# Side-chain replacements in a minibinder for an aminoacyl-tRNA synthetase

The target is an aminoacyl-tRNA synthetase from Burkholderiales.

Target sequence: MRMNDQEYFRSCIAKERHLAQLLGHQHIEECYESAGTLWDNAQALPQWTRDWGACGSLMTRFGITVVYGKESGQPETSFATMGSTVVHFADHPNRDRAVMFGIVREVVFLLEHGKAAKAAPETSSGLS

Starting binder: MSIEEVRRDMREILLDLRRRGAMTPDQARVFERFERGELPEPRIRHVYEVLAEEYGALLEAEQ

All structures and binding outcomes here are computed predictions, not laboratory measurements.

## Variant 1: D26F/R43L/E54D

The replacements remove three binder charges: Asp26 in helix 2, and Arg43 and Glu54 in helix 3. Their contacts are unknown, since the starting design has no reliable placement on the target.

D26F/R43L/E54D is likely a setback. It cannot be placed reliably either, so contacts offer no explanation. The starting design remains the incumbent, the best design so far.

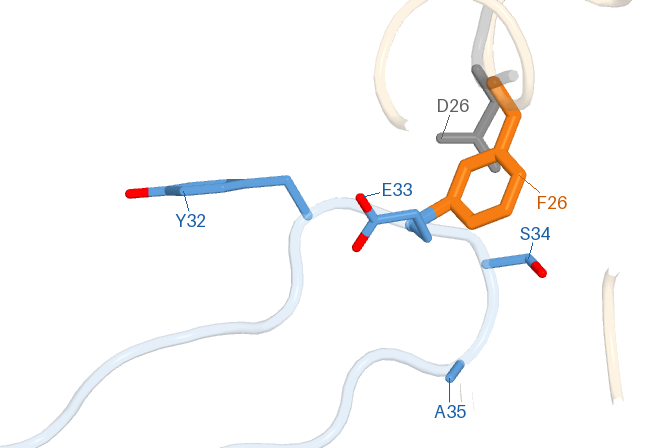
D26F near target Tyr32 and Glu33, with the old binder laid onto the new pose, the old side chain gray, the new one orange and target residues blue. The close-ups each come from a single predicted structure, whose polar contacts are dashed; the description keeps to bonds found in a majority of the models.

## Variant 2: D26Y/R29A

Binder Asp26 and Arg29, both in helix 2, have no assignable partners. Consider D26Y/R29A, which tends to worsen predicted binding. The binder's position stays uncertain, and so does the reason.

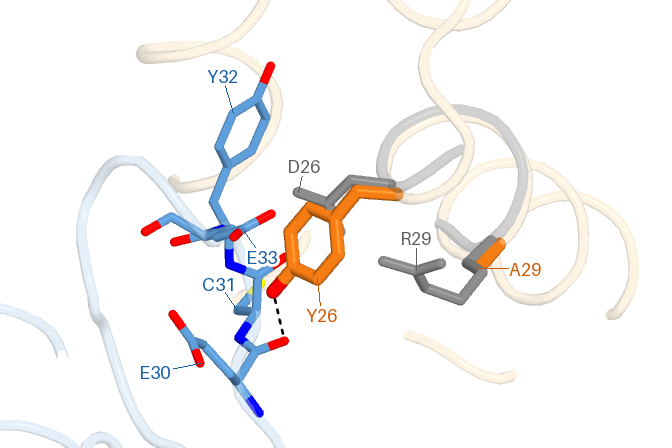
D26Y/R29A near target Glu30, Cys31, Tyr32 and Glu33, with the old binder laid onto the new pose.

## Variant 3: R7K/F31L/R43M

Binder Arg7, Phe31 and Arg43 lie in helices 1, 2 and 3, again without known contacts. Computed for R7K/F31L/R43M: much tighter binding to the target. This becomes the incumbent.

A defined complex appears, with binder Met43 against target Glu29, Cys31 and Trp39. Flexible, nonpolar methionine plausibly suits the cysteine and indole ring. Binder Lys7 and Leu31 make no lasting target contact, but may contribute through the fold.

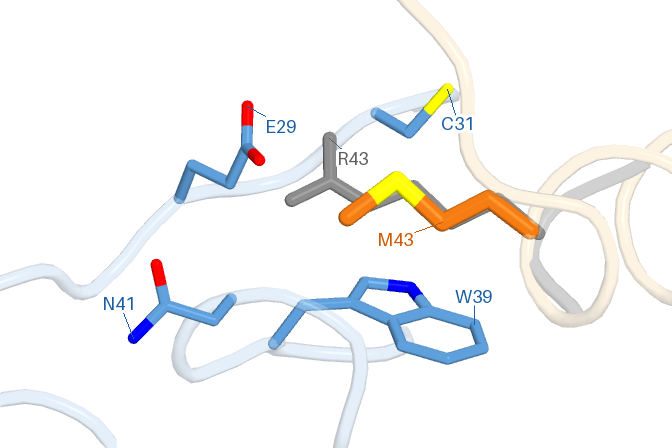
R43M beside target Glu29, Cys31, Trp39 and Asn41.

## Variant 4: M43R/V50H

In binder helix 3, Met43 touches target Glu29, Cys31 and Trp39, while Val50 meets target Tyr32 and Ala35. Against the target, the M43R/V50H variant is predicted to perform far worse than the incumbent.

The defined complex disappears. Both replacements put polar groups at largely nonpolar contacts, and either could be responsible.

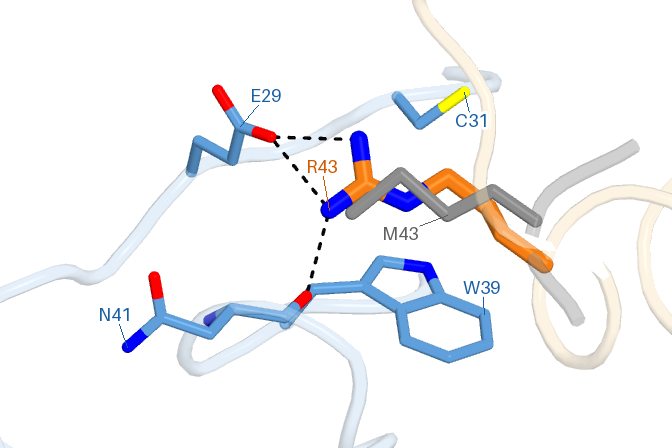
M43R beside target Glu29, Cys31, Trp39 and Asn41.

## Variant 5: D26L/V50L

Binder Asp26 lies against target Tyr32 and Glu33, hydrogen bonding to the latter's backbone while close to its negative charge. Binder Val50 touches target Tyr32 and Ala35.

D26L/V50L is likely a large setback. Although the charge conflict is removed, no dependable placement remains. Position 26 may need a polar group, or leucine may crowd position 50.

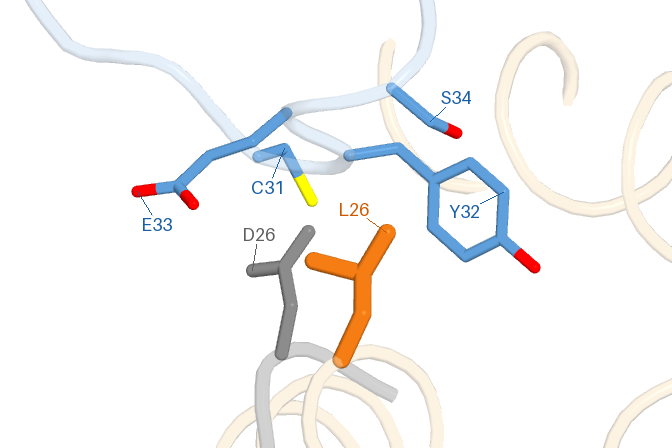
D26L beside target Cys31, Tyr32, Glu33 and Ser34.

## Variant 6: D26Q/H46D

Binder Asp26 sits near the like charge of target Glu33. Binder His46, in helix 3, hydrogen bonds to target Thr37 and rests against it and Trp39. Consider D26Q/H46D, which greatly improves predicted binding and becomes the incumbent.

Binder Gln26 keeps the packing and backbone hydrogen bond without the negative charge. Binder Asp46 retains the bond to target Thr37 and the contact with Trp39. Relief of repulsion is a plausible explanation, but the smaller, acidic residue at position 46 may also matter.

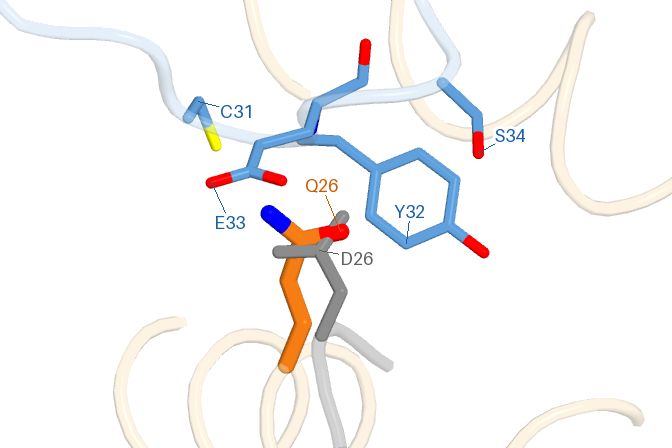
D26Q beside target Cys31, Tyr32, Glu33 and Ser34.

## Variant 7: P42A/M43R/D46H

Binder Pro42, Met43 and Asp46 all meet target Trp39 from helix 3. Computed for P42A/M43R/D46H: much weaker binding.

Binder Ala42 only grazes the target, while His46 recovers its earlier contacts. Binder Arg43 forms a salt bridge with target Glu29, touches Cys31 and Trp39, and bonds to the Asn41 backbone. Elsewhere, binder Arg29 gains a bridge to target Glu33, but binder Arg33 loses its bridge to target Glu29, and binder Gln26 loses its backbone bond. The new interactions may simply displace better ones.

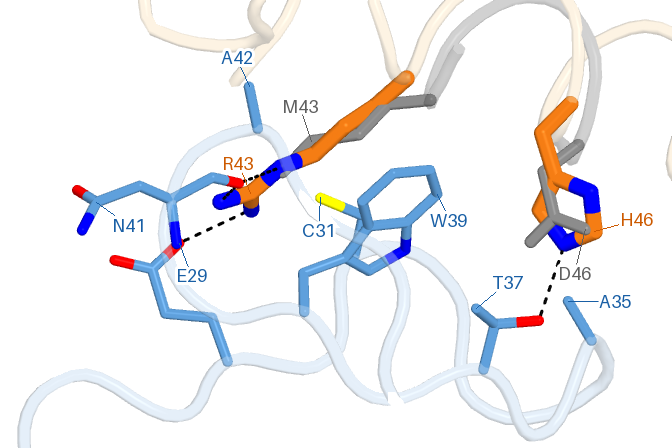
M43R/D46H near target Glu29, Cys31, Thr37, Trp39 and Asn41.

## Variant 8: Q26R/E54V

Binder Gln26 bonds to the backbone of target Glu33, and binder Glu54 hydrogen bonds to target Tyr32 and Ser34. The Q26R/E54V variant is expected to perform far worse than the incumbent.

Its docking is unresolved. Arginine might seem suited to a nearby glutamate, but valine cannot supply the side-chain hydrogen bonds at position 54, which could outweigh any attraction.

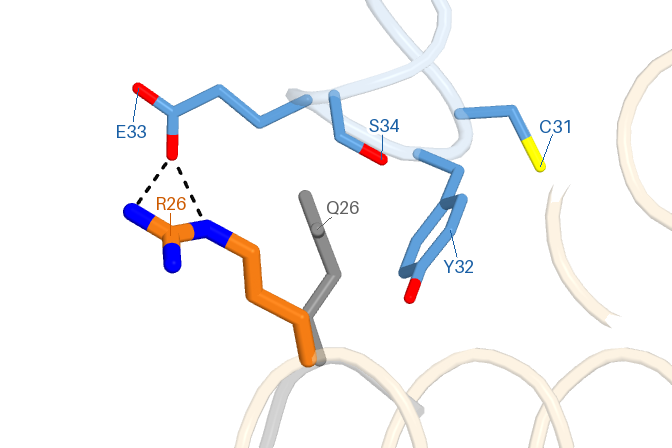
Q26R beside target Cys31, Tyr32, Glu33 and Ser34.

## Variant 9: P40R/M43L

Binder Pro40, in a loop, touches target Ala42, and binder Met43 spans target Glu29, Cys31 and Trp39. P40R/M43L is likely a large setback.

Binder Arg40 keeps the loop contact, but Leu43 no longer reaches target Glu29. Binder Pro42 and Asp46 also lose their packing against target Trp39. A branched leucine or a loop without its stiff proline may disturb the fit around this ring.

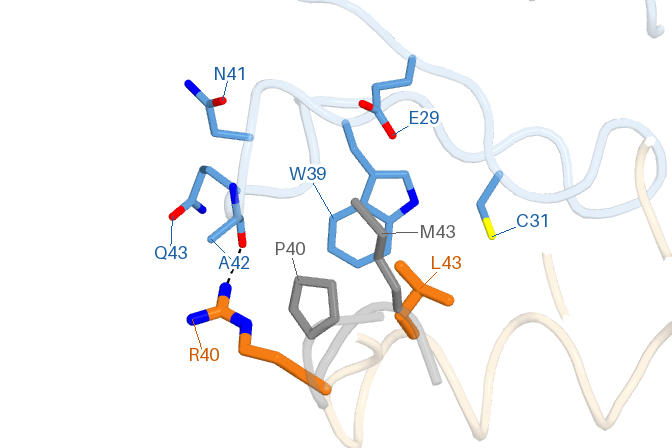
P40R/M43L near target Glu29, Cys31, Trp39 and Ala42.

## Variant 10: Q26E/P40I/M43W

Binder Gln26, Pro40 and Met43 contact the target around Glu33, Ala42 and Trp39, respectively. Consider Q26E/P40I/M43W, which sharply worsens modelled binding.

No trustworthy arrangement emerges. Glutamate may restore the repulsion from target Glu33, and tryptophan may be too bulky for position 43, though neither effect is isolated.

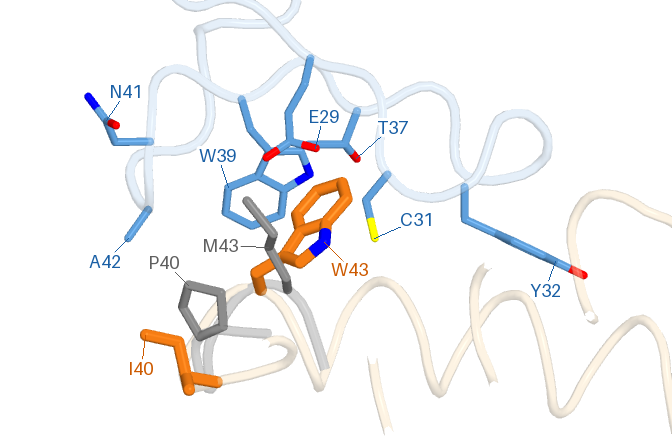
P40I/M43W near target Cys31, Trp39 and Ala42, with the variant laid onto the earlier design's pose.

## Variant 11: Q26Y/D46S/E54D

Binder Gln26, Asp46 and Glu54 together hydrogen bond to target Glu33, Thr37, Tyr32 and Ser34. Computed for Q26Y/D46S/E54D: far weaker binding.

The binder finds no convincing position. Aspartate preserves the charge at position 54 but shortens its reach, and serine shortens position 46. Hydrogen bonds may therefore be lost, or the large ring at position 26 may fit poorly.

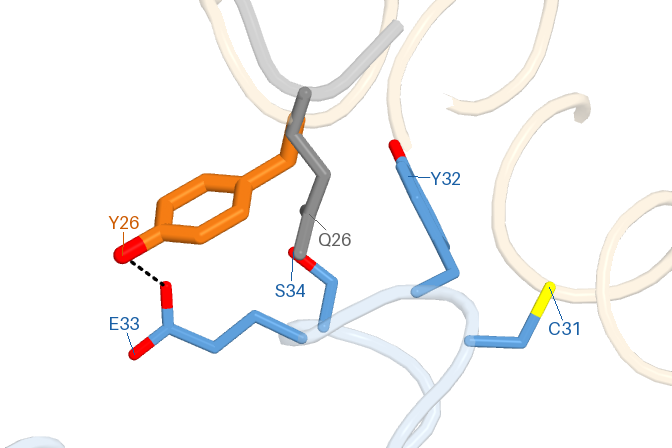
Q26Y beside target Cys31, Tyr32, Glu33 and Ser34.

## Variant 12: Q27L/V50L

Binder Gln27, in helix 2, touches and hydrogen bonds to target Tyr32. Binder Val50 now meets target Tyr32, Ser34 and Ala35. Against the target, Q27L/V50L is predicted to perform worse than the incumbent.

Both leucines preserve the packing, but the hydrogen bond from position 27 disappears. Binder Glu54 also loses its bond to target Ser34, and binder Gln26 its packing against target Glu33. Added nonpolar bulk apparently does not repay these losses.

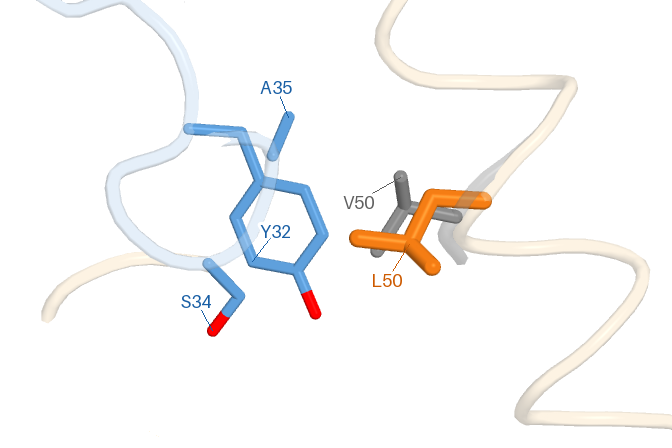
V50L beside target Tyr32, Ser34 and Ala35.

## Variant 13: Q26V/R33K/E54D

Binder Arg33, in helix 2, forms a salt bridge with target Glu29, while binder Gln26 and Glu54 supply hydrogen bonds around target Tyr32. Q26V/R33K/E54D is likely a large setback.

The complex becomes too uncertain to read. Two replacements conserve charge, but all three shorten a side chain, so lost reach is one possible cause.

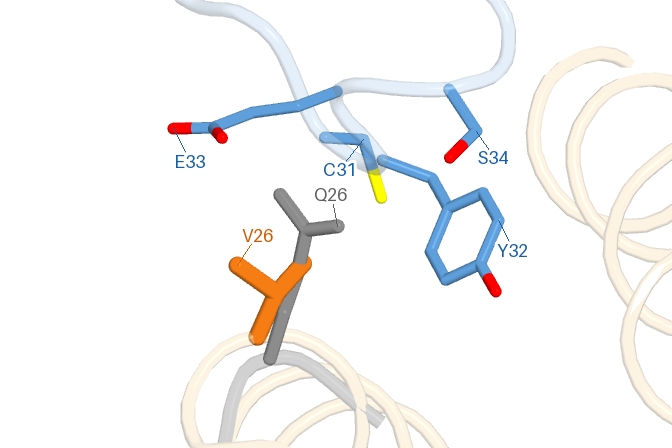
Q26V beside target Cys31, Tyr32, Glu33 and Ser34.

## Variant 14: L39M/D46L

Binder Leu39, in a loop, only brushes target Cys31. Binder Asp46 bonds to target Thr37 and touches Trp39. Consider L39M/D46L, which tends to worsen predicted binding.

Binder Met39 settles against target Cys31, and binder Leu46 touches target Thr37 and Trp39 without the hydrogen bond. Binder Gln26 and Arg29 gain polar contacts with target Ser34 and Glu33, respectively. Losing the carboxylate at position 46 may cost more than these gains return.

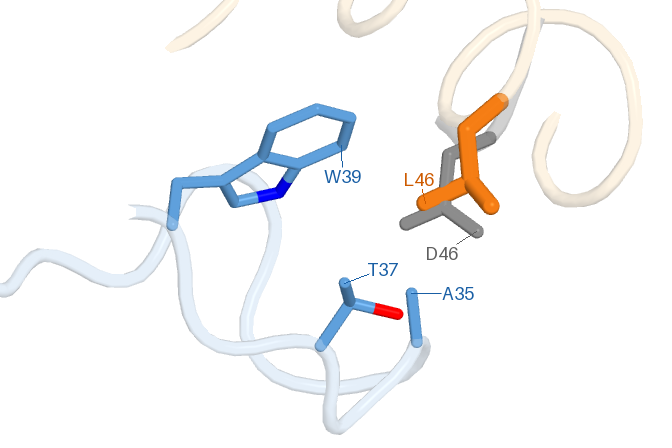
D46L beside target Ala35, Thr37 and Trp39.

## Variant 15: Q27F/V50N

Binder Gln27 and Val50 both lie against target Tyr32, with the glutamine also hydrogen bonding to it. Computed for Q27F/V50N: much weaker binding.

Binder Phe27 touches the tyrosine but lacks that bond. Binder Asn50 meets target Tyr32 and Ala35 but no longer Ser34. The pair probably mismatches both sites, removing a polar partner while burying an amide where a nonpolar group fits.

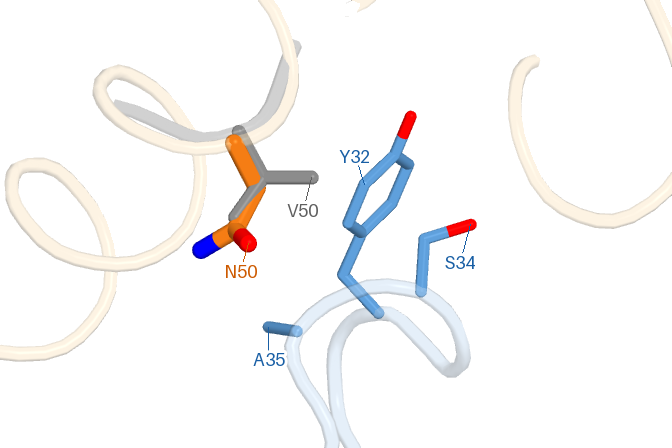
V50N beside target Tyr32, Ser34 and Ala35.

## Variant 16: M23I/F34L

Binder Met23, in a loop, and Phe34, in helix 2, have no consistent target partners. The M23I/F34L variant is predicted to perform better than the incumbent, and takes its place.

Neither new residue makes a lasting target contact, so contacts do not explain the gain. An effect on the binder's own packing is possible.

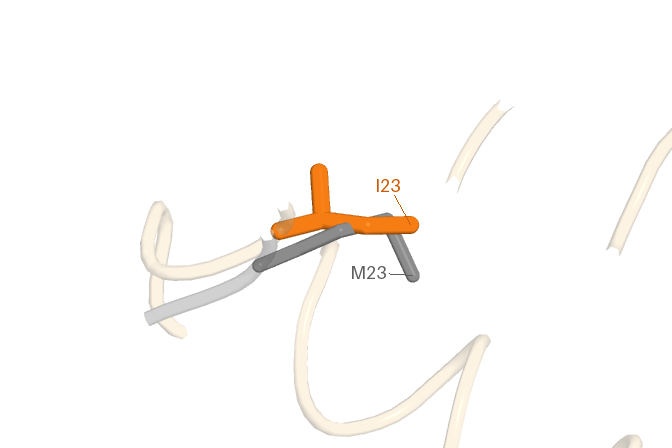
M23I, with no target residue close enough to be drawn.

## Variant 17: P42I/D46H

Binder Pro42 and Asp46 touch target Trp39, and the aspartate bonds to target Thr37. P42I/D46H is likely a large setback.

Binder Ile42 meets target Trp39 and Ala42, binder His46 keeps the hydrogen bond, and binder Gln26 gains one to target Ser34. These contacts do not explain the decline. Both variants containing D46H fare badly, but both also remove binder Pro42, so either position could be responsible.

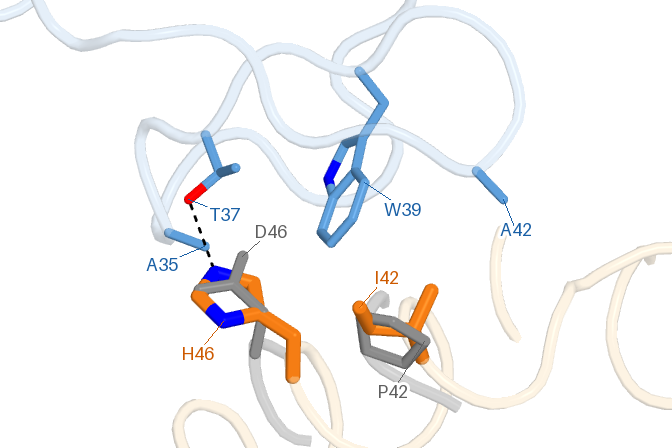
P42I/D46H near target Ala35, Thr37, Trp39 and Ala42.

## The resulting design and what the predictions favor

The best design is variant 16, which carries R7K/M23I/D26Q/F31L/F34L/R43M/H46D. It has a confidently modelled interface and is predicted to bind far better than the start.

Final binder: MSIEEVKRDMREILLDLRRRGAITPQQARVLERLERGELPEPMIRDVYEVLAEEYGALLEAEQ

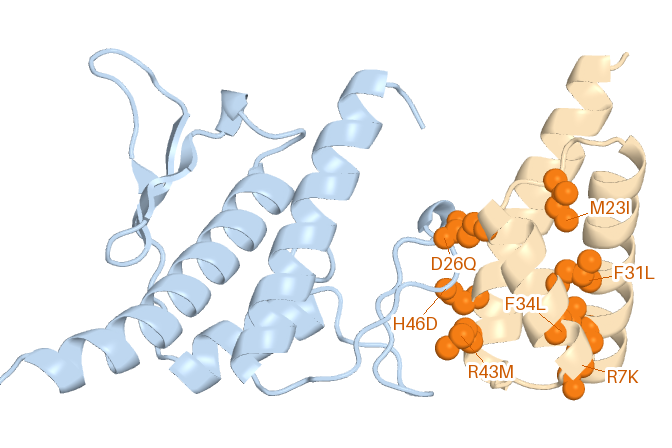
The final complex, with the target pale blue, the binder pale orange and side chains that differ from the start as orange spheres.

The predictions favor a binder whose helices 2 and 3 cover the target from Glu29 to Ala42, especially Tyr32 and Trp39. Since every variant combines replacements, preferences at single positions remain inferences.

Around target Tyr32, the favored binder offers hydrogen bonds from Gln27 and Glu54, which also reaches target Ser34, and compact nonpolar contacts from Val47 and Val50. Neutral, polar Gln26 on the binder bonds to the backbone of target Cys31 and Glu33.

Around target Trp39, the predictions favor rigid Pro42, flexible nonpolar Met43 and small polar Asp46 on the binder, the last bonding to target Thr37. Binder Arg33 pairs with target Glu29, and binder Pro40 rests on target Ala42. Replacements away from the interface can also help.

The predictions disfavor variants with charged or hydrophobic residues at binder position 26, nonpolar residues at 27, substitutes for Met43 or Asp46, larger or polar residues at 50, shorter ones at 54, or the loss of either interface proline. Extra contacts do not reliably compensate for such changes.